The target is a LUD domain-containing protein from Bacteroidota: MSREQILKAVKQNQPDSEGLPDGLGFAPIVYDDPVQKFSDVLTGIGGKIVRIESTTEIADYLKTHFTEGDRFVTVLDNIPGLEKLQLPEDPRALDGIEVALIAAEFGVSENGAVWVTEKVMRHRVLPFICQHLAVVLDPATILSNMHQAYEKIGQEDYGFAAFIAGPSKTADIEQSLVLGAHGPKTMTIFLLS

The starting design is a 63-residue minibinder: QKKKKKKKYIYILVLVYYDEDDGEYHYWYVMLLFNDEDGDEEEAEEELEYILEAAIKKAEKNQ

Computed backbone of the complex, before any changes:
Amino acid sequence: MSREQILKAVKQNQPDSEGLPDGLGFAPIVYDDPVQKFSDVLTGIGGKIVRIESTTEIADYLKTHFTEGDRFVTVLDNIPGLEKLQLPEDPRALDGIEVALIAAEFGVSENGAVWVTEKVMRHRVLPFICQHLAVVLDPATILSNMHQAYEKIGQEDYGFAAFIAGPSKTADIEQSLVLGAHGPKTMTIFLLS
Amino acid sequence: QKKKKKKKYIYILVLVYYDEDDGEYHYWYVMLLFNDEDGDEEEAEEELEYILEAAIKKAEKNQ
């Protein structure tokens, strides 16, 4: 599929611009242990959960597990051992990122998604251009379902944001499939207690 | 003074990665949300295109 065909298909398949998508799935479930459910769902779709007590644990984990490249970046402050990403005017300065570490505002148990805003991404392409995506998540923020998630974001002020879930080995073919555009190879969630 | 309602533009994407080690496709589910007070759909479309172009360029470098 050519680049132009991909962009045209995505534009043609968009939902209404003023509303969240209809049919958000099932009757809402509130889990007794949303953190455990999130961890089970995320692991089940192919993601990795790492429980940490301090962000000082992150760099050694990443450098031990991702050895094909050497550029490990973050937009977060005070993460020892990672390159703090400077926001250059040249977009090619984002080339060759092996791992990018961002934060999520919250997670969602039922589908393993994380909510990220421009505040925690700082560069809109960062979660998509890295080879491996790593996310710091406060387990106390994890919500059970997308109904709770939509209610929460309806009360927030954001300009750009995303729900991100993956990598999954199963496809929902009802959504816009972008075959010529790759996401990261893996996702690692650091649950910080 | 009255506060204008923001308009939301939502794009749902599935990005794909073929893993040669396991021989399977891996899917990334992304819902992008643009929340703009002035309601300029063209601006939201430009941001979407910027993100997709970056992901397409990465795919070309990977293969």
């Amino acid at each position: 599929m050519s680049r132009e065909q991909i962009l045209k298909a995505v534009k043609q398949n968009q939902p209404d611009s003023e509303g969240l998508p209809d049919g958000l799935g099932f009757a809402p479930i509130v889990y007794d242990d949303p953190v455990q459910k999130f961890s089970d769902v995320l692991t089940g779709i192919g993601g990795k959960i790492v429980r940490i007590e301090s962000t000082t644990e992150i760099a050694d984990y990443l450098k031990t597990h991702f050895t094909e490249g050497d550029r490990f970046v973050t937009v977060l402050d005070n993460i020892p051992g990672l390159e703090k990403l400077q926001l250059p005017e040249d977009p090619r300065a984002l080339d060759g990122i092996e791992v990018a570490l961002i934060a999520a505002e919250f997670g969602v148990s039922e589908n393993g998604a994380v909510w990220v805003t421009e505040k925690v991404m700082r560069h809109r392409v960062l979660p998509f251009i890295c080879q491996h995506l790593a996310v710091v998540l406060d387990p106390a923020t994890i919500l059970s379902n997308m109904h709770q998630a939509y209610e929460k974001i309806g009360q927030e002020d954001y300009g750009f944001a995303a729900f991100i879930a993956g990598p999954s080995k199963t496809a929902d073919i009802e959504q816009s499939l972008v075959l010529g555009a790759h996401g990261p190879k893996t996702m690692t969630i650091f649950l910080l207690s | 003074q009255k506060k204008k309602k923001k308009k939301k533009y939502i794009y749902i994407l599935v990005l794909v990665y073929y893993d040669e080690d396991d021989g399977e496709y891996h899917y990334w589910y992304v819902m992008l949300l643009f929340n703009d007070e002035d309601g300029d759909e063209e601006e939201a479309e430009e941001e979407l295109e910027y993100i997709l172009e970056a992901a397409i360029k990465k795919a070309e470098k990977n293969q």

The binder presents two strands and a helix. Its second strand pairs with the target backbone around Ala161, Phe163 and Ala165, while its first follows the target loop from Ser176 to Lys185. The helix lies against target Arg124, Phe128 and His182 and reaches the target's N-terminal segment. All structures and binding changes here are computed from predicted interfaces, not measured. Each variant is compared with the reference, the best design up to that point.

The first variant has arginine in place of both Tyr11 and Ala54, methionine in place of Ile12 and glutamate in place of Asp22. Originally, Tyr11 touches target Gln14, Ile12 meets Pro21 and Gln175, Asp22 pairs with Lys169, and Ala54 rests on Val125. The variant ranks far lower. It has no reliable pose, so contacts cannot identify the cause.

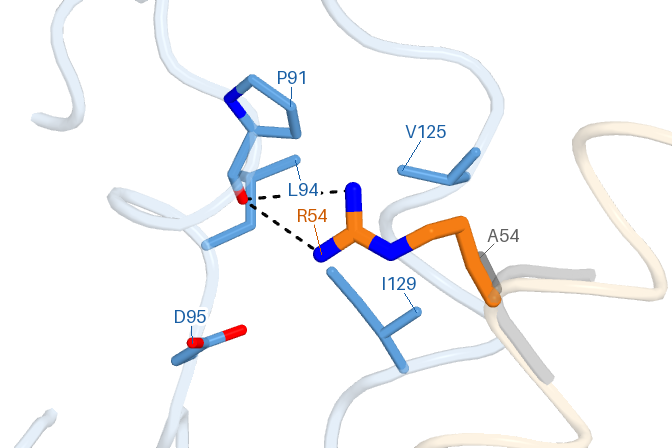
Arginine (orange) in place of binder Ala54 (gray), with target Asp95, Val125 and Ile129 (blue). These views use one predicted model apiece and draw its polar contacts as dashes; some don't hold up in repeat predictions, and the text doesn't count them.

Next come leucine in place of Tyr11, alanine in place of Val16, aspartate in place of Glu47 and phenylalanine in place of Lys57. Tyr11 contacts target Gln14, Val16 touches Leu179 and bonds to the Ala181 backbone, Glu47 pairs with Arg124, and Lys57 has no steady partner. Predicted affinity decreases. The binder's placement is uncertain, and no single mutation can be blamed.

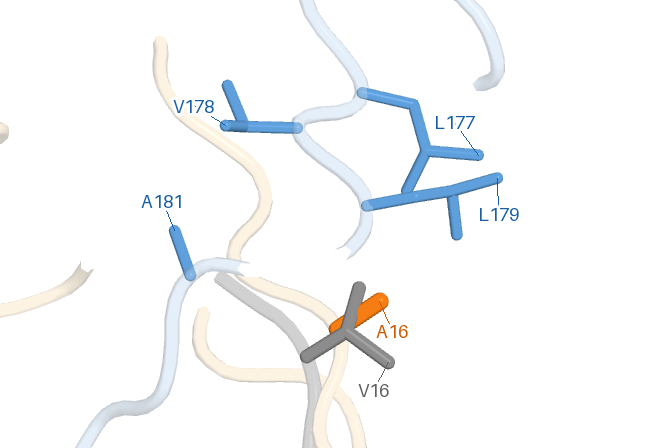
Alanine in place of binder Val16, with target Leu177, Val178, Leu179 and Ala181.

Leucine in place of Ala55 enlarges a helix residue that touches target Ala181 and bonds to the His182 backbone. This variant scores below the reference. The larger side chain may be hard to accommodate in this sequence, although there is no dependable pose to show it.

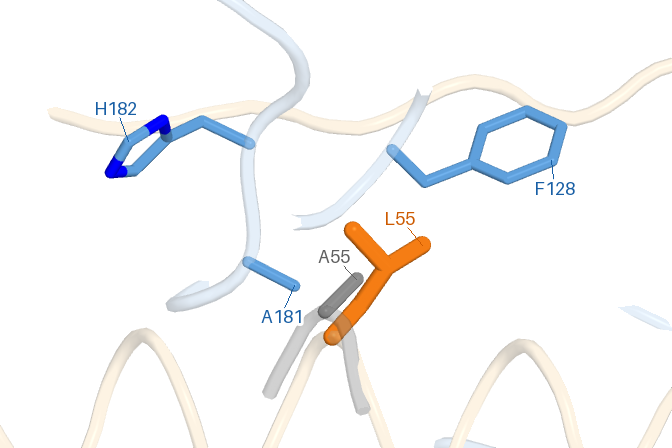
Leucine in place of binder Ala55, with target Phe128, Ala181 and His182.

Phenylalanine in place of Trp28 alters a second-strand residue that sits among target Leu133, Ile164, Pro167 and Met187 and hydrogen-bonds to the Pro184 backbone. The variant ranks higher and becomes the reference. Phenylalanine keeps much of the packing and adds target Phe128, while giving up Thr186, Met187 and the hydrogen bond. The smaller ring may fit this largely nonpolar pocket more comfortably.

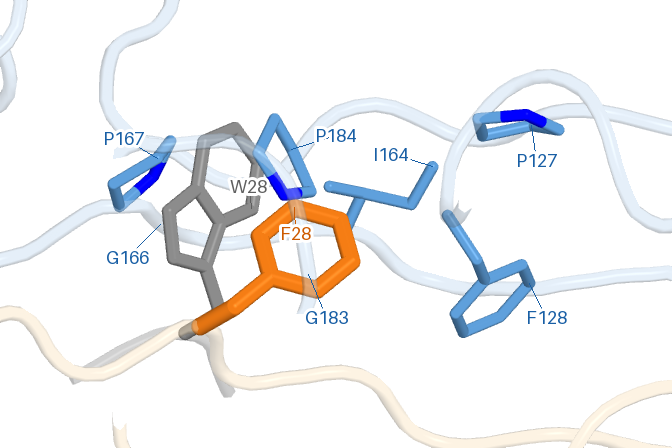
Phenylalanine in place of binder Trp28, with target Phe128, Ile164, Pro167 and Pro184.

Phenylalanine in place of Tyr17 now accompanies aspartate in place of Glu47. The tyrosine lies against target His182 and Lys185, and the glutamate both packs and forms a salt bridge with Arg124. Together the mutations are expected to hurt. The ring contacts and salt bridge survive, but the shorter acid stops packing against Arg124, and binder Phe28 loses target Leu133 and Gly166. Reduced packing is a plausible cause.

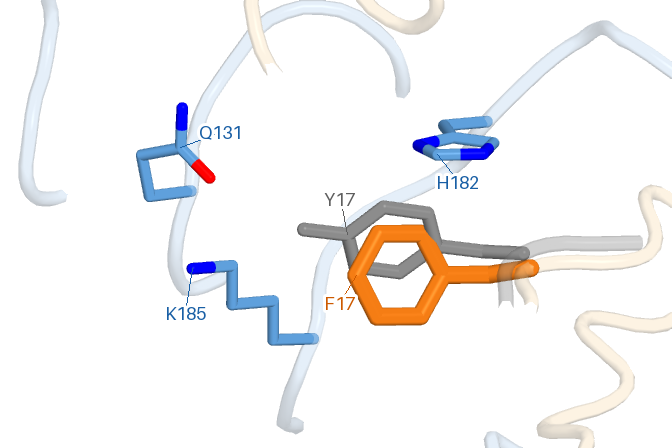
Phenylalanine in place of binder Tyr17, with target Gln131, His182 and Lys185.

Another variant puts phenylalanine in place of Met31, a second-strand residue touching target Pro21 and Phe163. It ranks lower. The ring retains the packing and backbone bond with Phe163 but loses Pro21, and binder Val16 loses its backbone bond to target Val178. A rigid ring may adapt to this spot less readily than a flexible chain.

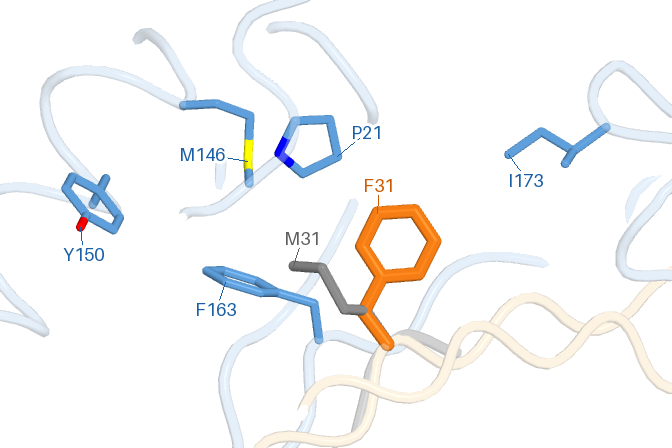
Phenylalanine in place of binder Met31, with target Pro21, Tyr150 and Phe163.

Just beyond the second strand, isoleucine in place of Asn35 changes a loop residue that touches target Tyr158 and bonds to the Gly159 backbone. Predicted affinity decreases sharply, and no trustworthy pose emerges. Asparagine readily adopts backbone angles that are difficult for isoleucine, which could matter in this loop.

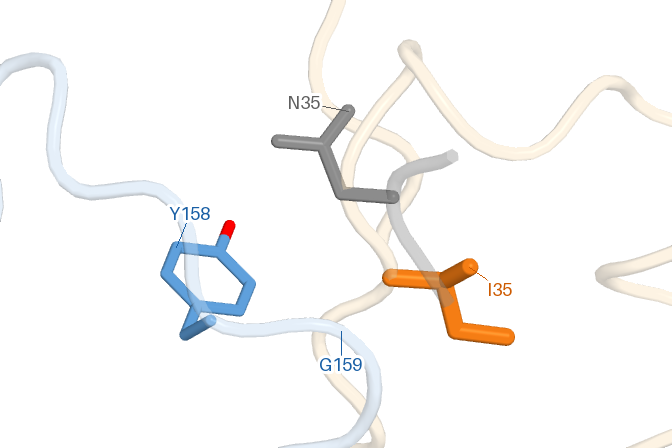
Isoleucine in place of binder Asn35, with target Tyr158 and Gly159.

The next variant combines threonine in place of Phe28, leucine in place of both Tyr29 and Ala55, and glutamine in place of Glu47. In the reference, Phe28 fills the pocket around target Ile164, Tyr29 pairs with Ala165, Glu47 with Arg124, and Ala55 touches Ala181. The variant ranks about level, so the reference stays. Threonine only grazes the pocket, leucine 29 keeps the backbone bond, and glutamine hydrogen-bonds to Arg124. Leucine 55 adds target Phe128 and Ile129, so gains may be offsetting losses.

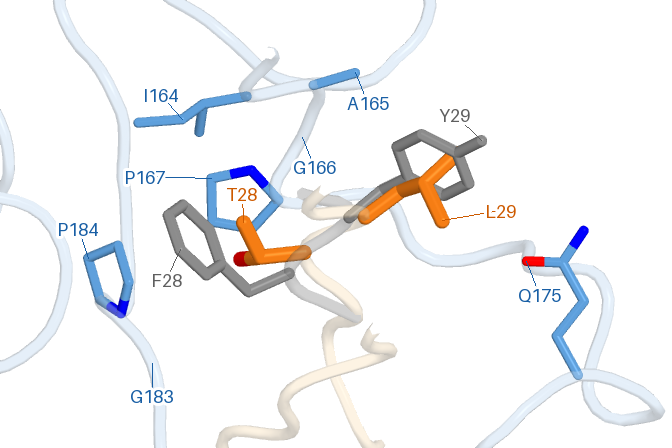
Threonine and leucine in place of binder Phe28 and Tyr29, with target Ile164, Ala165 and Pro167.

Aspartate in place of Ala59 puts a charge near the helix's end, where alanine rests against target Gly180, Ala181 and His182. The mutation is predicted to be severely damaging. The pose is unresolved, but a carboxylate pressed against this loop would probably shed water without finding a compensating partner.

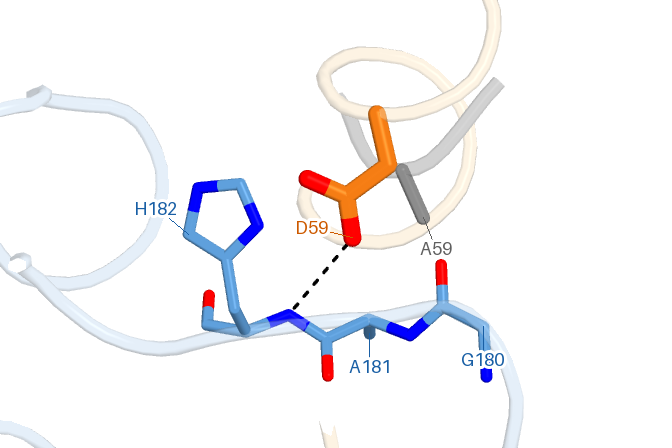
Aspartate in place of binder Ala59, with target Gly180, Ala181 and His182.

Phenylalanine in place of Ile51 changes a helix residue lodged among target Arg124, Phe128 and Phe160. The variant scores below the reference. Of those partners the ring keeps only Phe128, which binder Leu15 no longer touches. The added bulk seems to disturb neighboring packing.

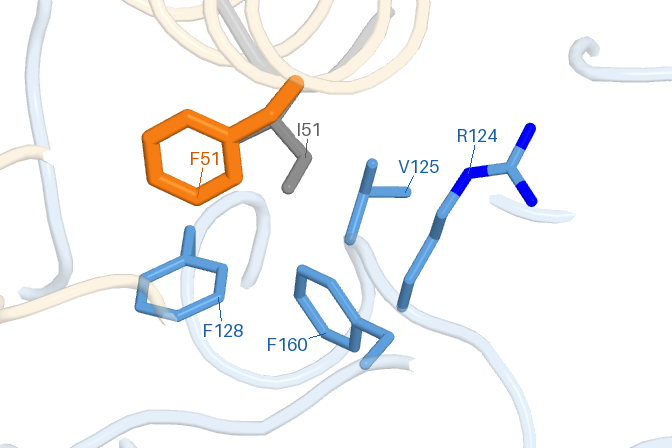
Phenylalanine in place of binder Ile51, with target Arg124, Phe128 and Phe160.

Alanine in place of Asn35 shortens the residue beside target Tyr158 and Gly159. This variant ranks far lower and cannot be placed with confidence. Since small and bulky replacements both fare poorly, asparagine's polarity or backbone preferences probably matter more than size.

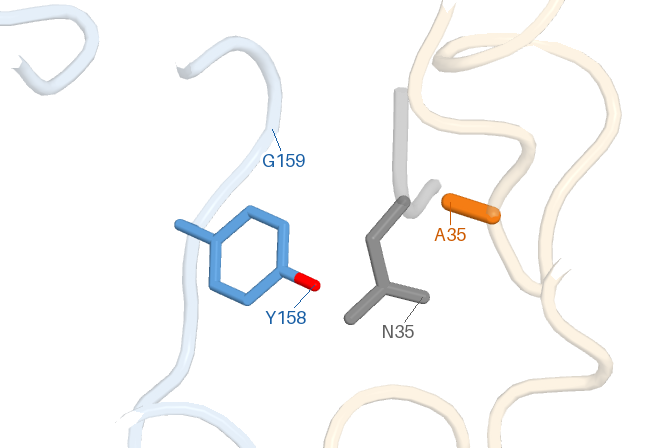
Alanine in place of binder Asn35, overlaid on the earlier pose, with target Tyr158 and Gly159.

Lysine in place of Tyr17 is paired with leucine in place of Ile56. The tyrosine contacts target His182 and Lys185, and the isoleucine Arg3, Ile6 and Ala181. Predicted affinity decreases greatly. Lysine leaves Lys185 for Gly180 and Ala181, leucine trades Arg3 for Val178, and binder Glu24 loses its salt bridge to target Lys169. Repulsion from Lys185 may contribute, though neither mutation is tested alone.

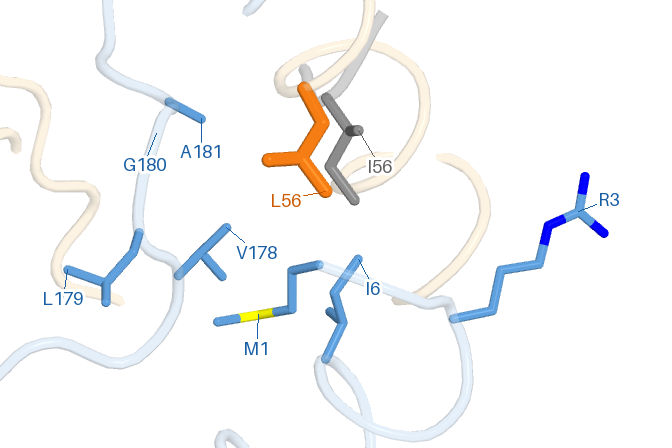
Leucine in place of binder Ile56, with target Arg3, Ile6, Val178 and Ala181.

Now consider serine in place of Val16, isoleucine in place of His26, glutamate in place of Met31 and leucine in place of Ala55. On the target, Val16 touches Leu177 and Leu179, His26 meets Lys169, Met31 contacts Pro21 and Phe163, and Ala55 rests on Ala181. The variant scores above the reference, and all four mutations are carried forward. Serine makes backbone bonds with target Ala181 and Gly183, isoleucine lies against Pro167 and Lys185, glutamate hydrogen-bonds to Tyr150 while retaining Phe163, and leucine reaches Phe128 and Ile129. Any of these could contribute. Leucine 55 ranks lower alone in the starting design, so its value may depend on its neighbors.

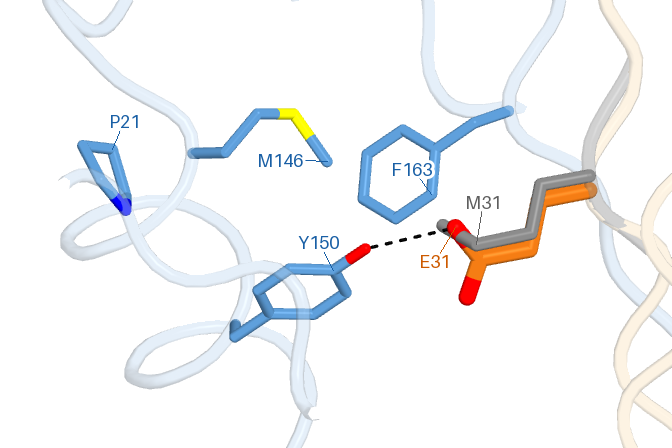
Glutamate in place of binder Met31, with target Pro21, Tyr150 and Phe163.

The following variant has lysine in place of Leu13, histidine in place of Tyr17, isoleucine in place of Glu47 and glycine in place of Ala54. Leu13 touches target Val10 and Val178, Tyr17 meets His182 and Lys185, Glu47 pairs with Arg124, and Ala54 brushes Val125 and Ile129. The set is expected to hurt badly. The binder shifts, the Arg124 salt bridge disappears, and binder Val14 loses its backbone bond to target Ser176. Disturbed first-strand pairing is one possible cause, and glycine may also loosen the helix.

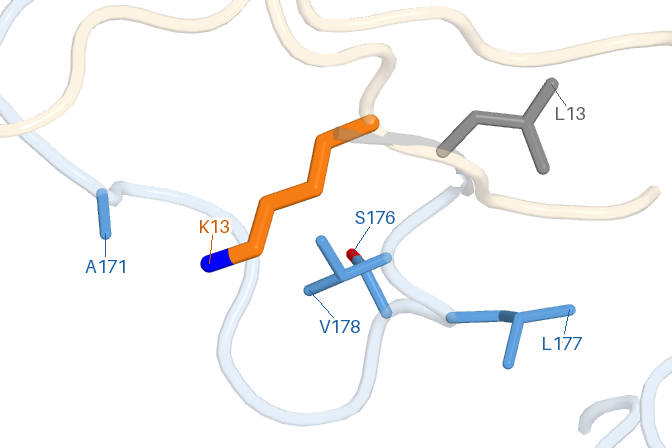
Lysine in place of binder Leu13, with the old binder overlaid on the new pose beside target Ser176, Leu177 and Val178.

Threonine in place of Ser16 comes with leucine in place of Phe34, arginine in place of Glu53 and glutamate in place of Leu55. Ser16 bonds to target Val178, Ala181 and Gly183, Phe34 touches Phe160, Glu53 meets Arg3, and Leu55 covers Phe128, Ile129 and Ala181. The variant scores far below the reference. Threonine keeps only the Ala181 bond and glutamate loses Ile129 and the His182 backbone bond, while leucine retains Phe160 and arginine reaches Met1 and Ile6. Lost bonds and a charge on a nonpolar patch are likely contributors.

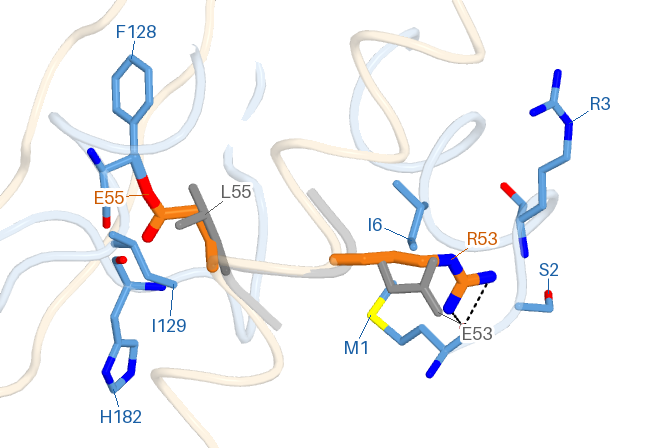
Glutamate and arginine in place of binder Leu55 and Glu53, with target Arg3, Ile6, Phe128 and Ile129.

Next are valine in place of Lys8 and phenylalanine in place of Leu33. The loop lysine hydrogen-bonds to target Tyr158, and the second-strand leucine sits among Trp115, Tyr158 and Ala161. Predicted affinity increases, making this the reference. Valine scarcely reaches Tyr158, whereas phenylalanine keeps leucine's partners and adds Ile153 and Phe163. Fuller occupation of this aromatic-rich pocket is a plausible explanation, although the two effects are not separated.

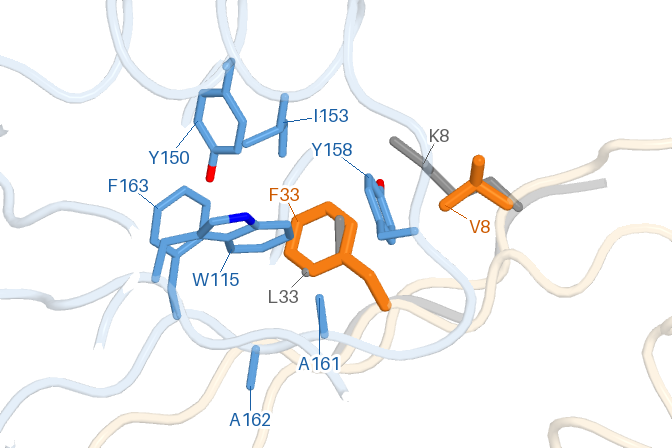
Phenylalanine and valine in place of binder Leu33 and Lys8, with target Trp115, Ile153, Tyr158 and Phe163.

Glutamate in place of Asp36 is combined with phenylalanine in place of Gln63. The loop aspartate touches target Gly159 and bonds to its backbone, while the terminal glutamine has no consistent partner. The variant ranks lower. Glutamate makes no lasting contact, and the new ring's packing against target His182 apparently fails to compensate.

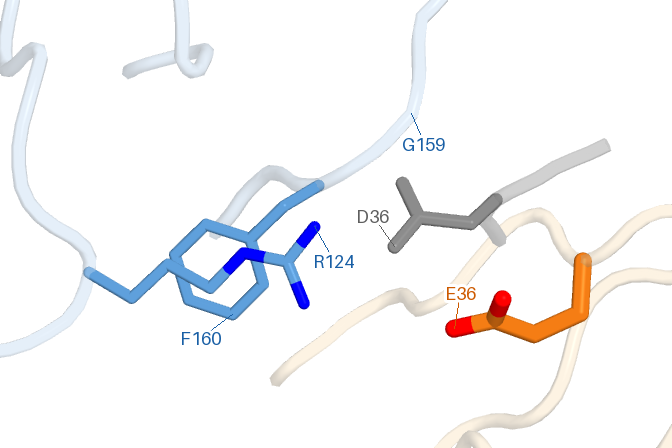
Glutamate in place of binder Asp36, with target Arg124, Gly159 and Phe160.

The best design carries Val8, Ser16, Ile26, Phe28, Glu31, Phe33 and Leu55. It ranks far higher than the start, and its interface is predicted with confidence. Its sequence is: QKKKKKKVYIYILVLSYYDEDDGEYIYFYVELFFNDEDGDEEEAEEELEYILEALIKKAEKNQ

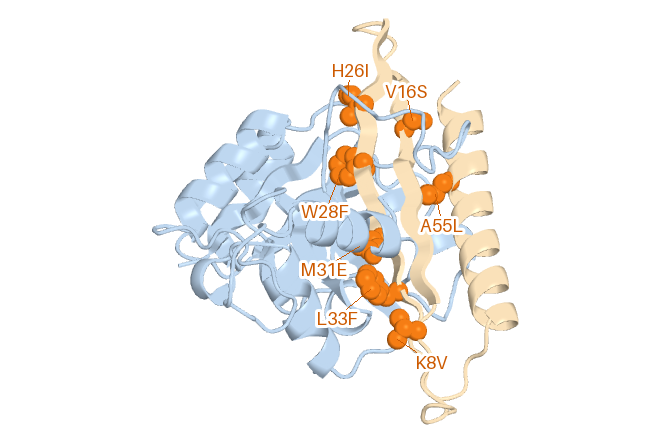
The final complex, with the target pale blue, the binder pale orange and side chains differing from the start as orange spheres.

Against this target, the predictions favor backbone pairing supported by well-fitted side chains. Binder positions 14 and 16 bond to the target loop between Ser176 and Gly183, while positions 27, 29, 31 and 33 pair along Ala161 to Ser168. Phenylalanine is preferred to tryptophan at binder position 28, the only gain traced to a single mutation. The favored combinations supply a small polar residue at 16, a nonpolar one at 26, a flexible hydrogen-bond acceptor at 31 for target Tyr150, an aromatic ring at 33 beside target Trp115, and leucine at 55 against target Phe128 and Ile129.

The predictions also favor keeping binder Asn35, Ile51 and Ala59 and, on the weaker evidence of combined mutations, Leu13, Tyr17, Asp36 and Glu47. They disfavor nonpolar replacements at 35, bulky rings at 31 and 51, and negative charge at 59 and possibly 55, where the helix lies close against the target.